# A nanobody against a bacterial nucleotidyltransferase domain protein

The target is a bacterial polymerase beta nucleotidyltransferase domain-containing protein.

Target sequence: MKCTIMDDCWESMVNTMSGQLEILQKKFHPIFKRYKVQKAIVFGSFARDEPSVHSDLDLILIQNTDKRFFDRYEGIQIDLVKAAGKYPIDLLIYTPQELEAISHRHFIARALGEGKVIYESE

Starting nanobody, numbered sequentially along the chain: EVQLVESGGGLVQPGRSLTLSCAASGFISDISVMGWYRQAPGKQRELVALILGEITDYADSVKGRFTISRDNAKNSIYLQMNSLRPEDTALYYCAKNKRRFGMTPNEDDYYWGQGTQVTVSS

Backbone model:
Amino acid sequence: MKCTIMDDCWESMVNTMSGQLEILQKKFHPIFKRYKVQKAIVFGSFARDEPSVHSDLDLILIQNTDKRFFDRYEGIQIDLVKAAGKYPIDLLIYTPQELEAISHRHFIARALGEGKVIYESE
Amino acid sequence: EVQLVESGGGLVQPGRSLTLSCAASGFISDISVMGWYRQAPGKQRELVALILGEITDYADSVKGRFTISRDNAKNSIYLQMNSLRPEDTALYYCAKNKRRFGMTPNEDDYYWGQGTQVTVSS
Repeated sequence: MKCTIMDDCWESMVNTMSGQLEILQKKFHPIFKRYKVQKAIVFGSFARDEPSVHSDLDLILIQNTDKRFFDRYEGIQIDLVKAAGKYPIDLLIYTPQELEAISHRHFIARALGEGKVIYESE
Repeated sequence: EVQLVESGGGLVQPGRSLTLSCAASGFISDISVMGWYRQAPGKQRELVALILGEITDYADSVKGRFTISRDNAKNSIYLQMNSLRPEDTALYYCAKNKRRFGMTPNEDDYYWGQGTQVTVSS
């Protein structure tokens, strides 16, 4: 990172967790595409720009699938964990219909309200 | 840290029913993954049922006979076991994923109770 009077120092002044999220987003993109994720939403400290090295990466994925809820994690969870490196991942995978049905619950409503969309297909 | 206390095990005749209970300390989220596992003598511990909010899933061997449920006010989950068979004989464990939500593949990522014995025999 360089910073002089004549150069913009936006990267040095930007929250380093926001920069980490962009790096993770690039790593996750091919994974989300491979598993046909419709939408991925990050929430929690990464979405609030309140990062620490101890933060979890909190994700909600939206996926059209006929798989049982707990079968949806096969493959994609391991790939995301590898791509996230040092950050633990908390992951929920819903269909659009399931997400709408539970969107009123306190935890989900907060996550959707503060969340940042990091992937959307088409 | 979370402590899990199972109860409700016992000796029953084939075809009868039992309800297992698991009380959790420190549990405050309706989106934590919790579940029941069992271990018969000489076998590996196997998944019986999982619950996340209103979403449930079951091992094929117990579908239609067992029902997992949650009572958030009592910080508890239950396993209603109907039409019990001798092959259901096992030490039944309550488990909670250490993450606030989501699933991980490693048993070290779960808190475990000490187990309650279920024996199905004439």

All structures and effects on binding described here come from computation, so they are plausible estimates rather than measurements.

## CDR2 beside target Phe70 and Arg105

The first candidate, T56L in CDR2, is predicted to be neutral. Binder Thr56 only grazes target Phe70, and leucine finds no lasting partner, although neighboring Asp57 gains a hydrogen bond to the Phe70 backbone. The added hydrophobic surface seems to go unused, and the starting design remains the current lead.

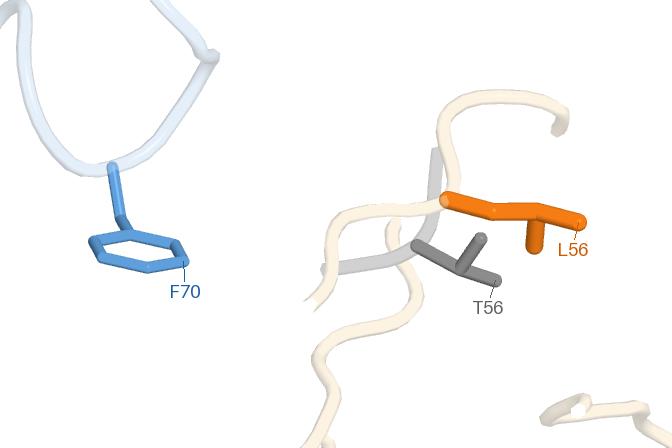
T56L is shown beside target Phe70, with the old side chain in gray, the new one in orange and the target in blue. Only one of the repeated predictions is pictured each time, with dashes for its possible hydrogen bonds; the text counts only contacts that most of the models share.

E54Q, in the same loop, leaves predicted binding about the same. Binder Glu54 lies against target Arg105 and forms a salt bridge with it, whereas glutamine keeps the packing without the charge. The ion pair apparently adds little, and the replacement is not adopted.

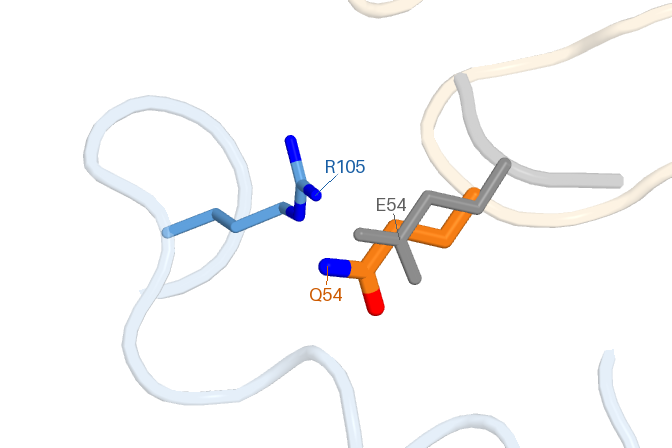
E54Q is shown with target Arg105.

## CDR1 and the surface around target Phe107

I31F in CDR1 is predicted to stabilize the complex greatly. Binder Ile31 touches target Phe107, while phenylalanine also reaches Arg105 and Ile108. The broad ring probably covers this largely hydrophobic, partly helical patch more fully. Elsewhere, binder Arg100 gains a backbone hydrogen bond to target Asp90, and binder Glu54 lets go of Arg105. This candidate becomes the current lead.

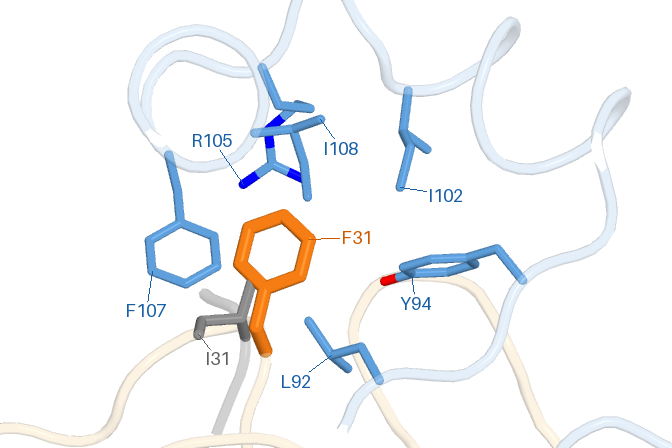
I31F is shown among target Leu92, Tyr94, Ile102, Arg105, Phe107 and Ile108.

With D30G, the nanobody is predicted to bind more weakly. Its Asp30 forms a salt bridge with target Arg105, and glycine makes no persistent contact. The cost may come from the lost charge, from a more flexible CDR1, or from both. Asp30 stays.

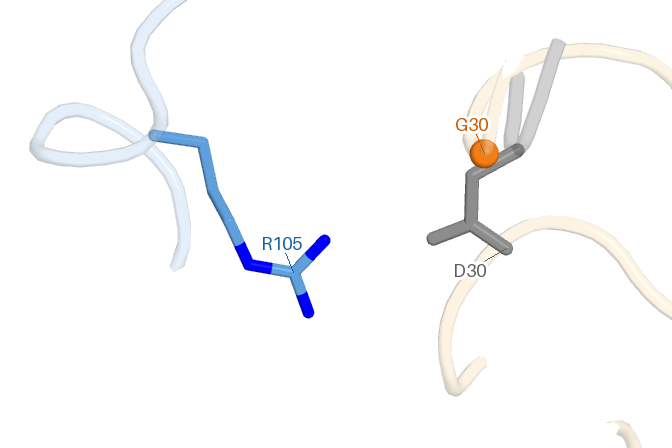
D30G is shown with target Arg105.

F31L is computed to be strongly unfavorable. Leucine still meets target Phe107 and Ile108 but no longer reaches Arg105, which pairs with binder Glu54 again. In CDR3, Arg100 loses its backbone hydrogen bond and packing with target Asp90, and Phe101 parts from target Leu91. Hydrophobicity alone seems insufficient at position 31, so the ring is kept.

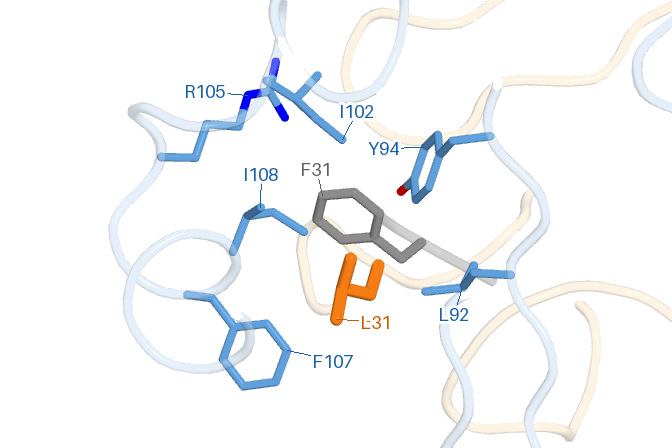
F31L is shown with nearby target residues, including Arg105, Phe107 and Ile108.

## CDR3 and the strands around target Asp90

The combined replacement F101L/G102S/T104V is predicted to be highly deleterious. In the current lead, binder Phe101 nestles among target Phe43, Asp58, Asp90, Leu91, Leu92 and Phe107. Binder Gly102 skims target Tyr73, Leu91 and Leu92, and binder Thr104 rests on target Gln77. The candidate cannot be placed reliably on the target, so its contacts are unknown. Losing so well surrounded a ring is a plausible cause, but this candidate cannot separate the effects of its replacements, and it is set aside.

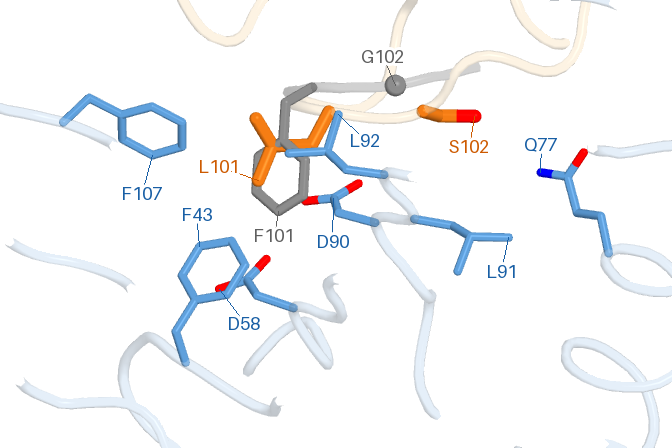
F101L and G102S are shown with target Phe43, Asp58, Gln77, Asp90, Leu91, Leu92 and Phe107.

R100Y makes the nanobody much less likely to bind, by the model. Binder Arg100 forms salt bridges with target Asp56, Asp58 and Asp90, and also engages Asp90 through packing and a backbone hydrogen bond. No trustworthy arrangement of the complex emerges with tyrosine. This acidic cluster probably needs a positive charge, which a phenol ring cannot supply, and Arg100 is retained.

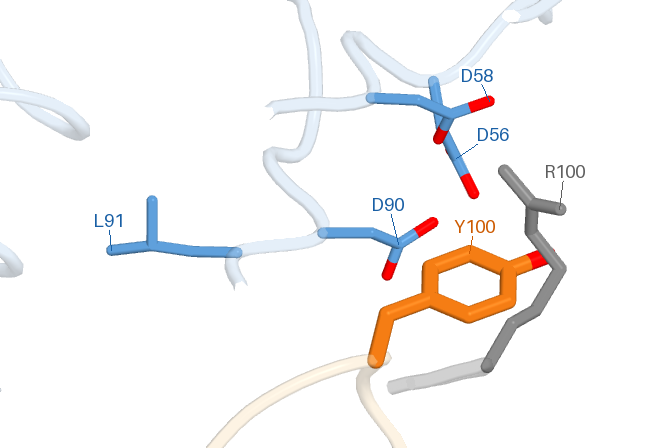
R100Y, laid onto the current lead's pose, is shown with target Asp56, Asp58, Asp90 and Leu91.

On its own, T104V is computed to be neutral. Binder Thr104 leans on target Gln77, which the similarly sized valine only brushes, and a few packing contacts shift elsewhere. The current lead is unchanged. This tolerance suggests that the earlier combined replacement suffers mainly from its changes at position 101, position 102 or both.

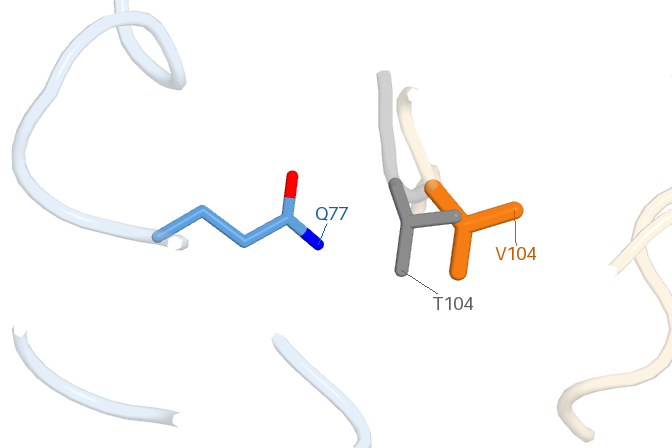
T104V is shown with target Gln77.

R99L is predicted to destabilize the complex severely. Binder Arg99 forms salt bridges with target Asp56 and Asp90, while leucine makes only glancing contact with target Gln77, Ile89 and Asp90. Target Arg105 also trades binder Phe31 for Glu54. The acidic surface appears to call for a positive charge here as well as at position 100, so Arg99 stays.

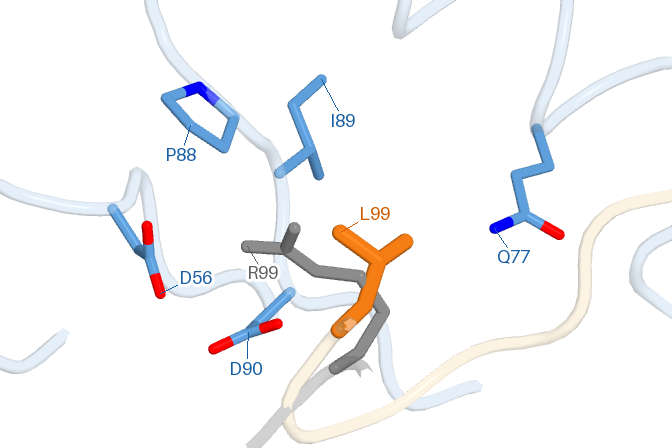
R99L is shown with target Asp56, Gln77, Pro88, Ile89 and Asp90.

## Facing the helix at target Phe69 and Phe70

V33A in CDR1 is predicted to be beneficial. Binder Val33 sits against target Phe70, whereas alanine has no stable contact with the target. In CDR3, binder Pro105 gains packing on target Gln77, and binder Phe101 loses contact with target Leu91. These changes do not readily explain the gain, though a smaller side chain might let the loops settle more comfortably. Ala33 joins Phe31 in the current lead.

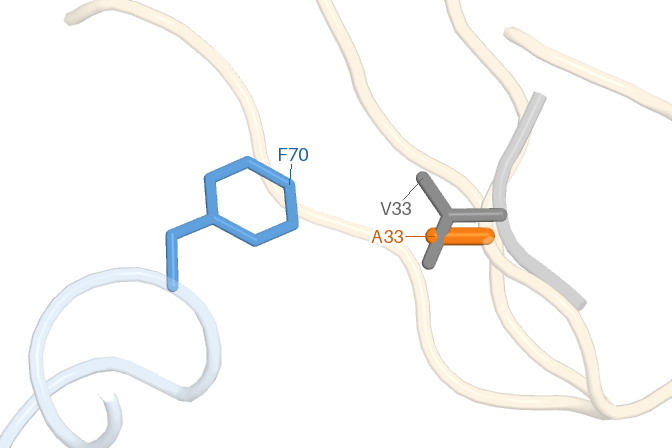
V33A is shown with target Phe70.

The CDR2 candidate L52N is predicted to bind more weakly. Binder Leu52 spans target Phe69 and Leu92, but asparagine keeps only Phe69. Nearby, binder Asp57 gains hydrogen bonds to the backbone of target Phe69 and Phe70 while losing its salt bridge with target Arg68. A polar amide is probably a poor match for this nonpolar site, and Leu52 is kept.

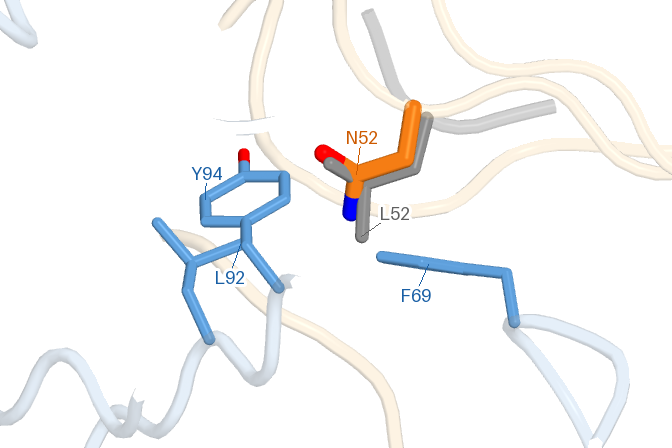
L52N is shown with target Phe69, Leu92 and Tyr94.

## Across the hydrophobic face, from target Phe107 to Tyr73

Back in CDR1, F31V is predicted to be strongly deleterious. Valine retains target Phe107 but gives up Arg105 and Ile108, and the candidate is dropped. Isoleucine, leucine and valine all fall well short of phenylalanine here, which points to a need for a large, flat side chain.

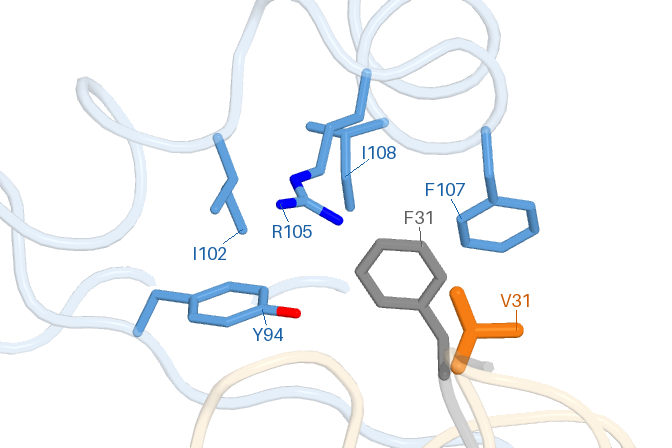
F31V is shown with target Tyr94, Ile102, Arg105, Phe107 and Ile108.

With F31Y/M103F/T104S, spanning CDR1 and CDR3, the nanobody is predicted to bind more tightly. Its Tyr31 keeps a ring against target Phe107 and Ile108, though not Arg105. Binder Phe103 contacts target Phe70 and Tyr73, as methionine does, and adds a main-chain hydrogen bond to the backbone of target Leu91. Binder Ser104 has only a light touch on target Gln77, where threonine packs.

Elsewhere, binder Glu54 gains contact with target Ile102, binder Phe101 leaves target Leu92, and binder Asp30 loses its salt bridge, which therefore seems dispensable in this setting. Aromatic packing and backbone pairing at position 103 could account for the gain, but no candidate isolates any of these replacements. All three pass into the current lead.

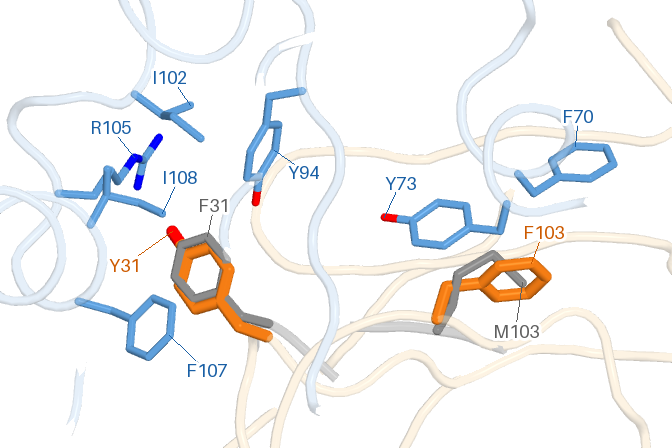
F31Y and M103F are shown with target Phe70, Tyr73, Tyr94, Ile102, Arg105, Phe107 and Ile108.

G102L in CDR3 is computed to be very unfavorable. Binder Gly102 lies lightly against target Leu91 and Leu92, and leucine, for all its bulk, merely grazes Leu91. Binder Phe103 loses its backbone pairing with Leu91, and binder Arg100 loses its salt bridge with target Asp56. A new hydrogen bond from Phe103 to target Gln77 and the return of the binder's Asp30 salt bridge evidently do not compensate. Glycine probably allows a close approach or a loop shape that a side chain disturbs, and it is retained.

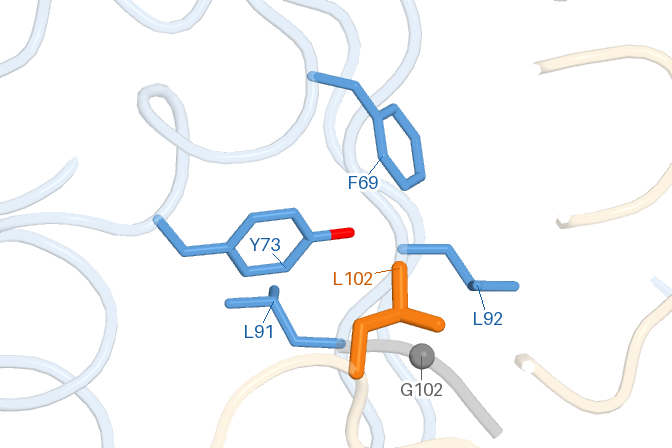
G102L is shown with target Phe69, Tyr73, Leu91 and Leu92.

By the model, L52Q in CDR2 leaves the nanobody far less likely to bind. Like asparagine, glutamine holds on to target Phe69 and loses Leu92. Binder Phe101 picks up Leu92 and binder Pro105 meets target Glu74, apparently to little benefit. Since amides of both lengths are disfavored, polarity is a likelier cause than reach, and Leu52 stays.

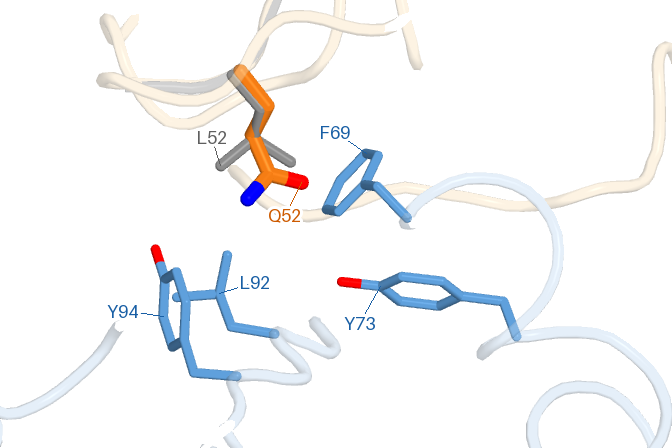
L52Q is shown with target Phe69, Tyr73, Leu92 and Tyr94.

## The interface as a whole

The best design of the series carries I31Y/V33A/M103F/T104S relative to the start. It is predicted to bind much more tightly than the starting nanobody, and its interface is modelled with confidence.

Final sequence: EVQLVESGGGLVQPGRSLTLSCAASGFISDYSAMGWYRQAPGKQRELVALILGEITDYADSVKGRFTISRDNAKNSIYLQMNSLRPEDTALYYCAKNKRRFGFSPNEDDYYWGQGTQVTVSS

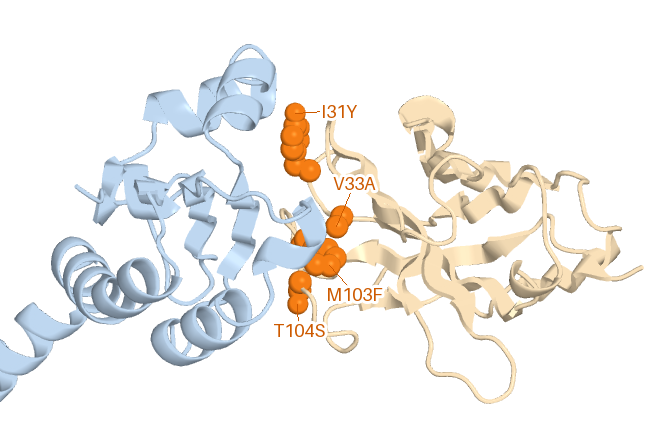
The final complex is shown with the target in pale blue, the binder in pale orange and the side chains that differ from the start as orange spheres.

The predictions favor a binder that matches both the acidic and the hydrophobic parts of this target. Arginines at binder positions 99 and 100 meet the cluster of target Asp56, Asp58 and Asp90. An aromatic ring at position 31 covers target Phe107 and Ile108, and a nonpolar leucine at position 52 bridges target Phe69 and Leu92.

Small residues are preferred at binder positions 33 and 102, alanine and glycine respectively. In the favored CDR3, that glycine is flanked by Phe101, reaching target Phe43 and Phe107, and Phe103, lying on target Phe70 and Tyr73, although the evidence for each ring comes from combined replacements. Binder positions 54, 56 and 104 tolerate the changes tried.

The predictions disfavor aliphatic residues at binder position 31, amides at 52, glycine at 30, bulk at 102 and the loss of either arginine at 99 or 100.